Fitting an antibody to the helices and loops of a bacterial HPt domain

How does an antibody cover a surface where oily and charged groups sit side by side? That was the problem posed by this site on a bacterial HPt domain-containing protein. Its helices and loops mixed a phenylalanine and aliphatic side chains with glutamates, an arginine and asparagines, and any polar group stripped of water would need something in return. All the structures and binding effects here, however plausible, were computed and not measured.

The target sequence was: MITVDKLNTFGANTAEGLARCFGNEALYLKLVATIPGEGNFDKLKDSIAAKDKKNAFEAAHALKGVLGNLSLTPIYTPVAEITELLRSETDMDYKSLLGTILEKKDELSRLCAD

The starting antibody Fv was: VH: EVQLVQSGAEVKKPGASVKVSCKASGYTFTNYYLYWVRQAPGQGLEWIGEIFYKDGKANFNEKFKSRATLTVDTSTSTAYLELSSLRSEDTAVYYCARENEEDYWGQGTLVTVSS VL: DIQMTQSPSSLSASVGDRVTITCKASQNVILFVAWFQQKPGKAPKGLIYSAGFLFSGVPSRFSGSGSGTDFTLTISSLQPEDFATYYCQQYFNGKYTFGQGTKVEIK

Numbering runs sequentially along each chain, and antibody residues are marked heavy or light. Each variant was compared with the parent sequence, meaning the best design up to that point.

We began with light F55L+Y91W+Y96I. Light F55 and Y91 lay against target F22, Y91 also made a backbone hydrogen bond to target N69, and light Y96 grazed target R20. With these changes, the antibody was predicted to bind far less strongly. No reliable arrangement of the complex emerged. Disturbing the rings around F22 was a plausible cause, though no single change could be blamed.

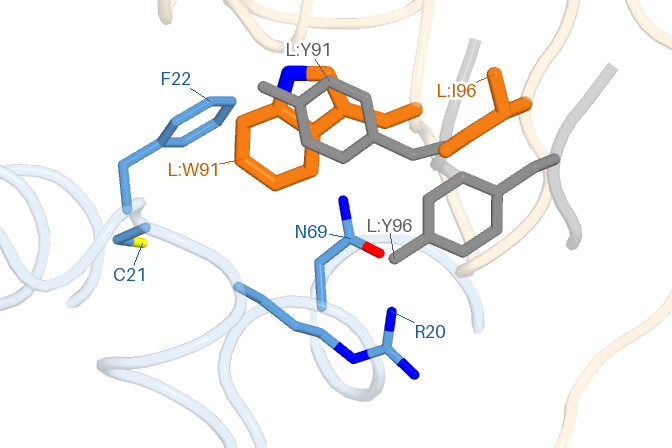
Light Y91W+Y96I near target R20, C21, F22 and N69, with old side chains gray, new ones orange and target residues blue. The close-ups each come from a single predicted structure, whose polar contacts are dashed; the text goes by what most predictions agree on, which may be fewer bonds.

Heavy F52K replaced a CDR-H2 ring that rested on target A15, E16 and A19. The predicted binding was much looser, and again the complex could not be placed with confidence. Lysine might have paired with E16, but a flexible, charged chain was presumably a poor cover for the alanine methyl groups.

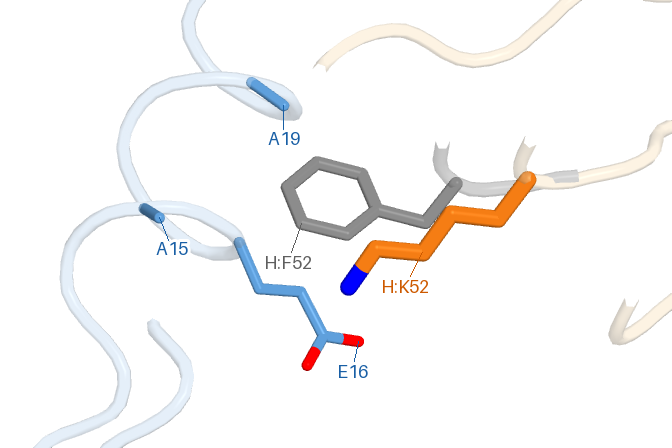
Heavy F52K beside target A15, E16 and A19.

Heavy Y33I, in CDR-H1, changed a tyrosine that leaned on target A19 and R20 and hydrogen-bonded to the arginine. Computed binding improved greatly, and this became the parent sequence. Isoleucine touched the same residues without the hydrogen bond. Heavy N100 gained a bond to the backbone of target F22, while heavy N31 eased off target A15 and heavy F52 off A19. The smaller side chain may have let the antibody settle into a better fit.

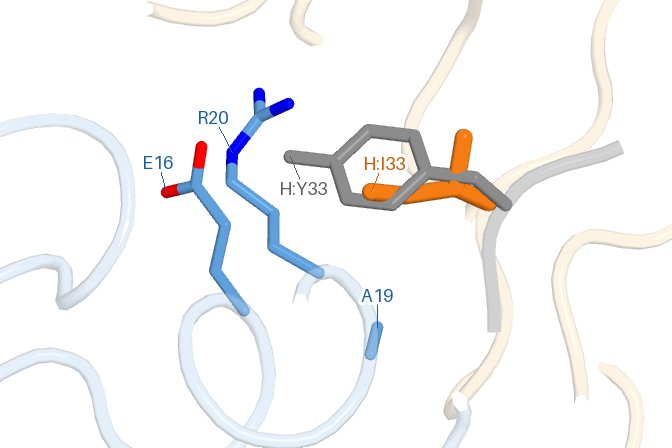
Heavy Y33I with target E16, A19 and R20.

Consider next heavy F52N+E99W with light Y91I. Heavy F52 covered target A15 and E16, heavy E99 and light Y91 flanked target F22, and Y91 bonded through its backbone to target N69. The combination was predicted to worsen binding severely. Heavy N52 only brushed A15, and although heavy W99 and light I91 still met F22, the N69 bond was gone. Heavy E50 also lost its salt bridge to target R20. New contacts elsewhere apparently could not repay these losses.

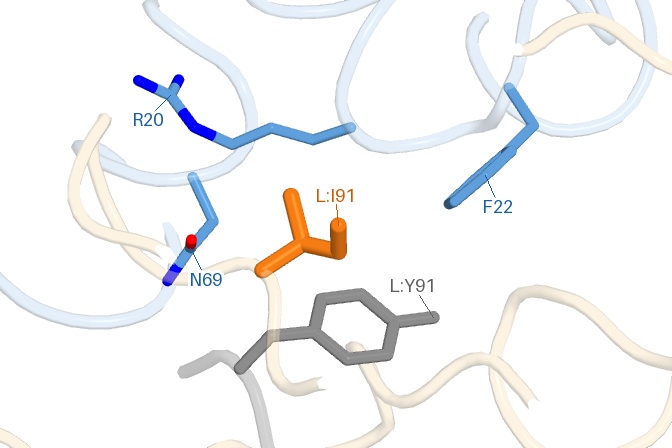
Light Y91I near target R20, F22 and N69.

Heavy F52V with light G94P altered the ring over target A15 and E16, and a CDR-L3 glycine that skimmed target R20 and N69. Modelled engagement of the target waned sharply. Valine reached E16 but not A15, and proline stayed at the margin of R20. Light Y96 gained a hydrogen bond to R20, while heavy N100 lost its bond to target F22. Valine may have been too short, though proline's rigid backbone could also have contributed.

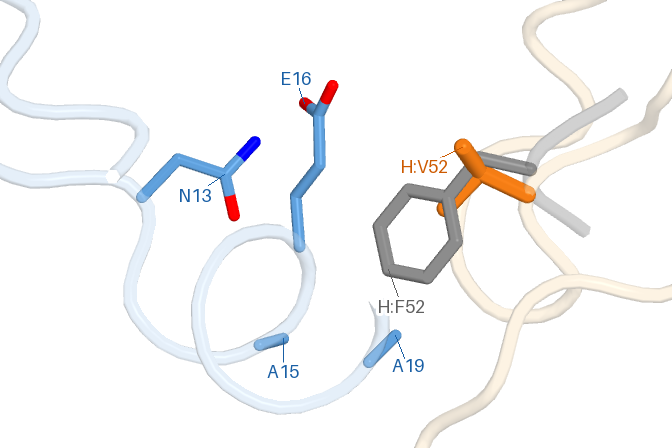
Heavy F52V with target N13, A15, E16 and A19.

Heavy E99Q+N100G+E101Q rewrote the part of CDR-H3 facing target F22. Heavy E99 touched that residue, N100 hydrogen-bonded to its backbone, and E101 paired with it backbone to backbone. So changed, the antibody was expected to bind more strongly, and it became the parent sequence. Heavy Q99 kept its contact and G100 made little. Heavy Q101 retained the backbone pairing, added another bond to the F22 backbone and pressed against the residue. Neutral amides were probably easier to bury here than carboxylates, although the changes were not separated.

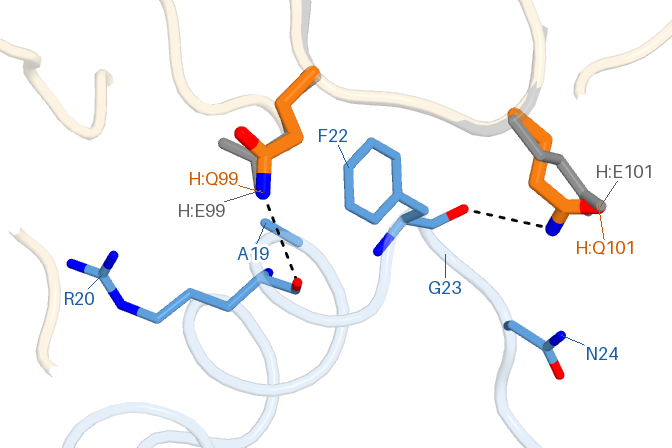
Heavy E99Q+E101Q near target A19, R20, F22, G23 and N24.

Then came heavy Q99R with light I30Y. The glutamine lay against target F22, and the CDR-L1 isoleucine against target V66. Predicted binding was tighter, and both changes entered the parent sequence. Heavy R99 stayed on F22, while light Y30 spanned target E38, A62 and V66 and hydrogen-bonded to E38 and target N40. Heavy F52 regained target A19, and heavy Q101 gave up its extra F22 bond but met target N24. Tyrosine's longer reach offered a likely explanation, though the arginine may have shared the credit.

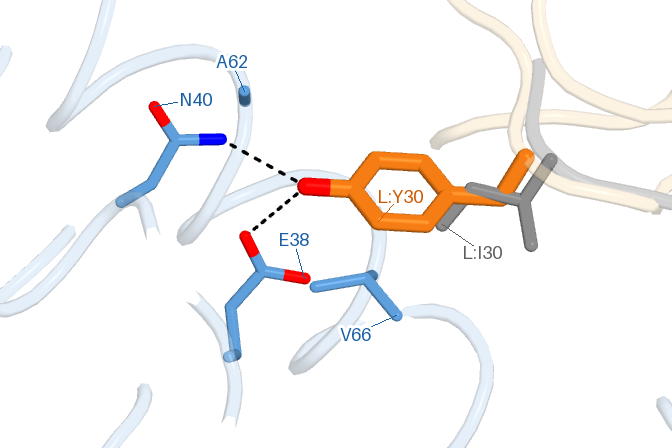
Light I30Y among target E38, N40, A62 and V66.

Heavy Q101R was combined with light Y91W+F92P. Heavy Q101 contacted target F22, G23 and N24, light Y91 met target F22 and N69, and light F92 covered target A62, G65 and V66. Relative to the parent sequence, computed binding deteriorated badly. Heavy R101 kept only the backbone pairing with F22, light W91 preserved the tyrosine's contacts, and light P92 merely grazed G65 and N69. Light Y30 also lost its bond to target N40. Reduced coverage at heavy 101 and light 92 seemed the likeliest cost.

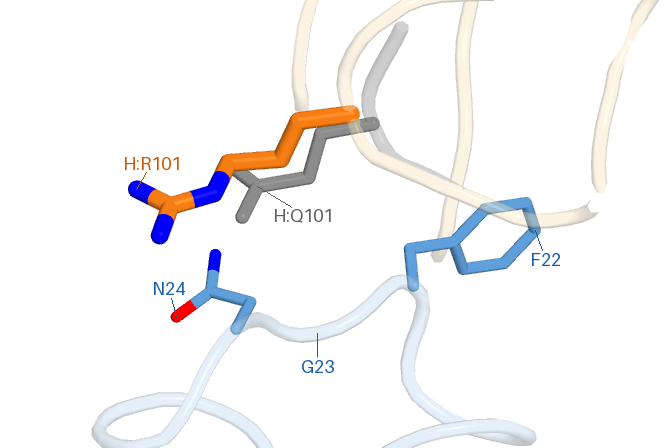
Heavy Q101R beside target F22, G23 and N24.

Take heavy E50D, which shortened the acid that formed a salt bridge with target R20. It tended to leave predicted binding alone, so the parent sequence stayed. Aspartate made the same bridge, suggesting that the flexible arginine could accommodate either length.

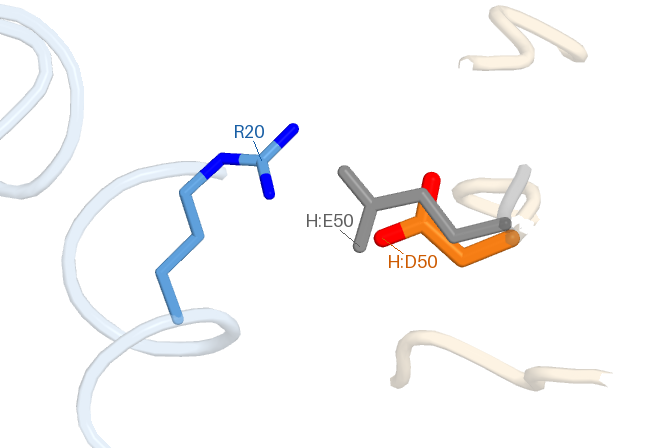
Heavy E50D facing target R20.

Light Y49E changed a framework tyrosine that lay on target F22 and L27 and hydrogen-bonded to target N24. Engagement fell steeply in the prediction. Glutamate kept the N24 bond and some F22 contact but lost L27, and heavy Q101 loosened its hold on target F22 and G23. A carboxylate was probably a poor substitute for a ring between hydrophobic side chains.

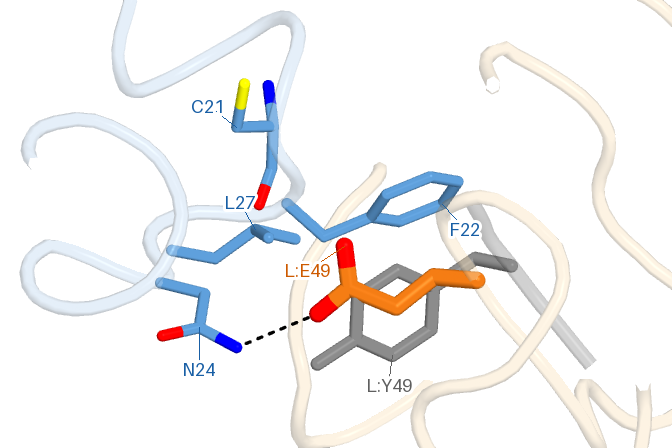
Light Y49E near target C21, F22, N24 and L27.

Light G94R put a long side chain where glycine had scarcely met target R20 and N69. This antibody was predicted to bind about as strongly as before, and the change was not kept. Arginine formed a salt bridge with target E16 and hydrogen bonds involving target G68 and N69. It also brought positive charge close to R20, and light F32 lost target L31, so gains and costs may have cancelled.

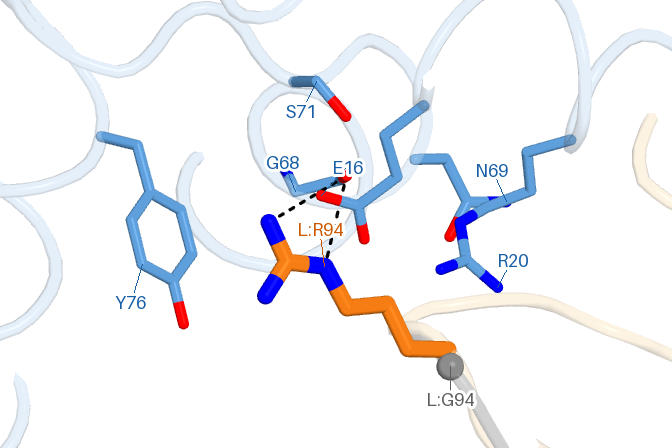
Light G94R with target E16, R20, G68, N69, S71 and Y76.

In light F32V+N93Y, the original phenylalanine covered target L31, V66 and N69, while the asparagine touched target G65 and bonded through its backbone to N69. Modelled binding was far looser. Light Y93 kept those contacts and spread onto target R20, G68 and Y76, but light V32 hardly reached even N69. Uncovering the hydrophobic patch may have outweighed the added surface, unless the bulky tyrosine was itself a burden.

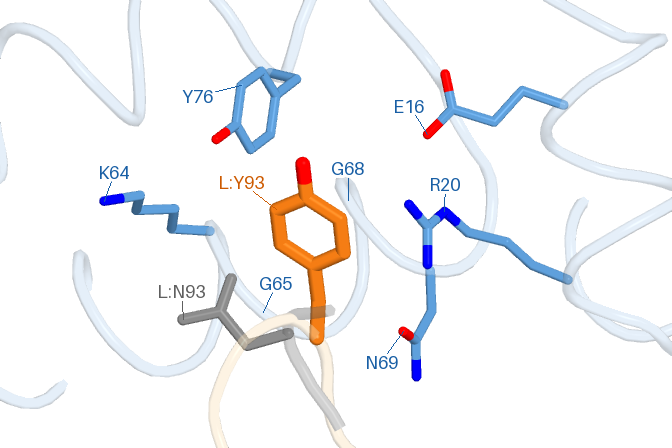
Light N93Y with target E16, R20, K64, G65, G68, N69 and Y76.

Heavy N31D+G100A came with light L31V. Heavy N31 skimmed target A15 and A19, heavy G100 skimmed target F22, and light L31 rested against the target's own L31. Computed binding persisted essentially unchanged, and the parent sequence stood. All the new side chains made only glancing contact, and heavy Q101 lost a bond to target G23. These positions appeared to tolerate modest substitutions.

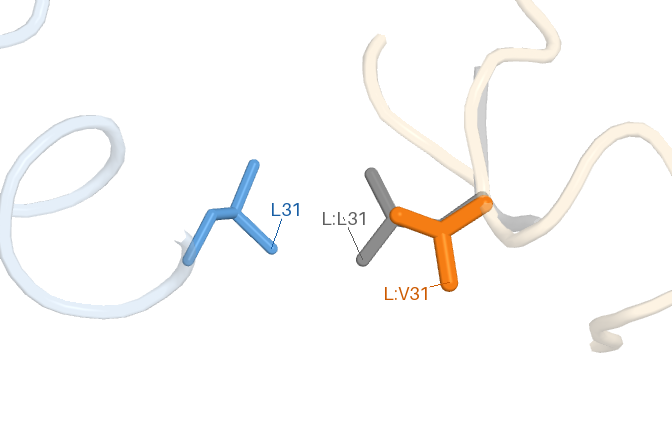
Light L31V opposite target L31.

Now consider light Y49Q, at the tyrosine that met target F22, L27 and N24. It was predicted to worsen binding, plainly though less than glutamate had. Glutamine kept only F22, and heavy Q101 again lost close contact with that residue. Since glutamate had retained the N24 bond yet fared worse, the ring probably mattered more than the bond, with negative charge an added penalty.

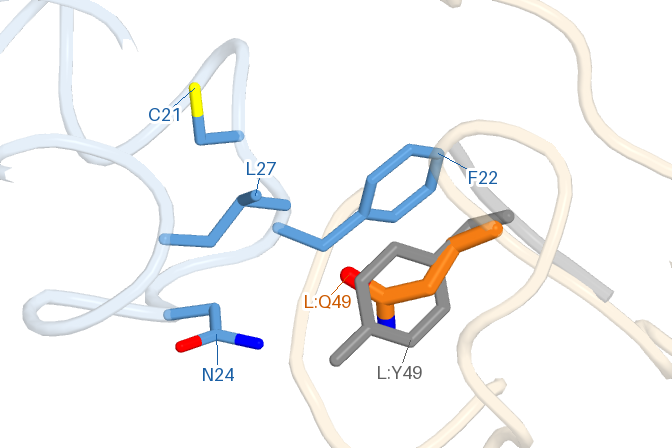
Light Y49Q near target C21, F22, N24 and L27.

Heavy N31D+K57R changed rim residues, the asparagine brushing target A15 and A19 and the lysine brushing target E16. Predicted engagement held about level, and neither change was adopted. Heavy D31 remained peripheral, while heavy R57 formed a salt bridge with E16 but also approached target R20. As at light 94, the neighbouring positive charge may have offset the attraction.

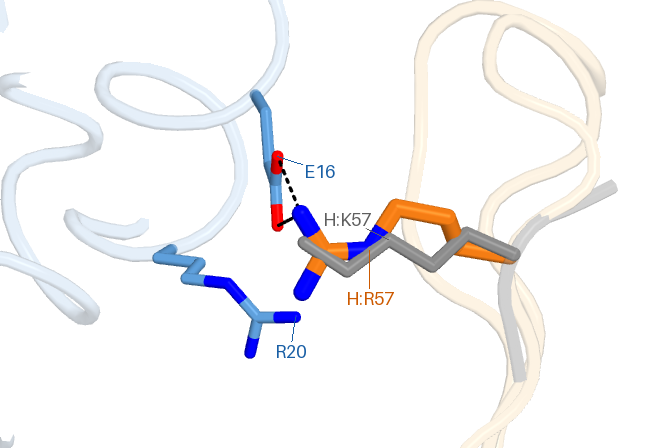
Heavy K57R with target E16 and R20.

Heavy K54A was joined with light Y30F+L31N. Heavy K54 grazed target A15, light Y30 covered target E38, A62 and V66 and bonded to E38 and N40, and light L31 touched target L31. This variant was expected to bind about as strongly as the parent sequence, which was retained. Heavy A54 and light N31 made no lasting contact, and light F32 slipped off target L31. Light F30 kept the ring's contacts without the hydrogen bonds, suggesting that the hydroxyl was dispensable.

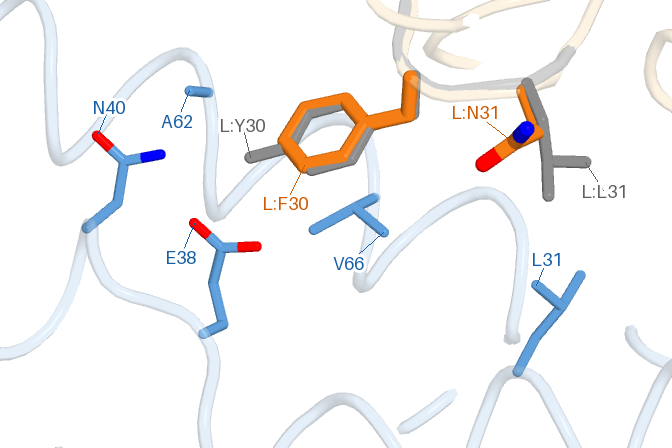
Light Y30F+L31N near target L31, E38, N40, A62 and V66.

The best design therefore carried heavy Y33I+E99R+N100G+E101Q and light I30Y. It was predicted to bind far better than the start, with a confidently modelled interface.

Its sequence was: VH: EVQLVQSGAEVKKPGASVKVSCKASGYTFTNYILYWVRQAPGQGLEWIGEIFYKDGKANFNEKFKSRATLTVDTSTSTAYLELSSLRSEDTAVYYCARRGQEDYWGQGTLVTVSS VL: DIQMTQSPSSLSASVGDRVTITCKASQNVYLFVAWFQQKPGKAPKGLIYSAGFLFSGVPSRFSGSGSGTDFTLTISSLQPEDFATYYCQQYFNGKYTFGQGTKVEIK

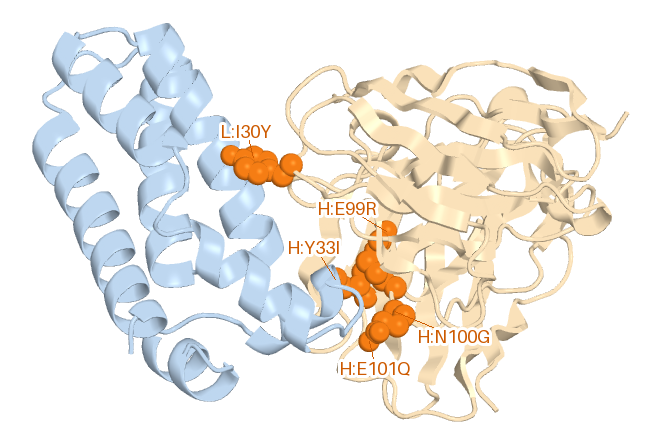
The whole final complex, with the target pale blue, the antibody pale orange and side chains that differ from the start as orange spheres.

So what did this target want? The predictions favored enclosing target F22 with aromatic rings at light 49, 55 and 91, the case being clearest for light Y49, alongside a CDR-H3 with arginine at heavy 99, glycine or alanine at 100 and glutamine at 101. Along target A15 to R20, they favored phenylalanine at heavy 52, isoleucine over tyrosine at heavy 33, and an acid of either length at heavy 50. Across target A62 to N69, they favored rings at light 30, 32 and 92, with backbone hydrogen bonds to N69 from light 91 and 93. Several of these preferences rested on combined changes.

The predictions argued against negative charge beside target F22 and against trading the central rings for small or polar side chains. Extra salt bridges to target E16 brought no computed gain, whereas close coverage of the hydrophobic patches was what the better designs shared.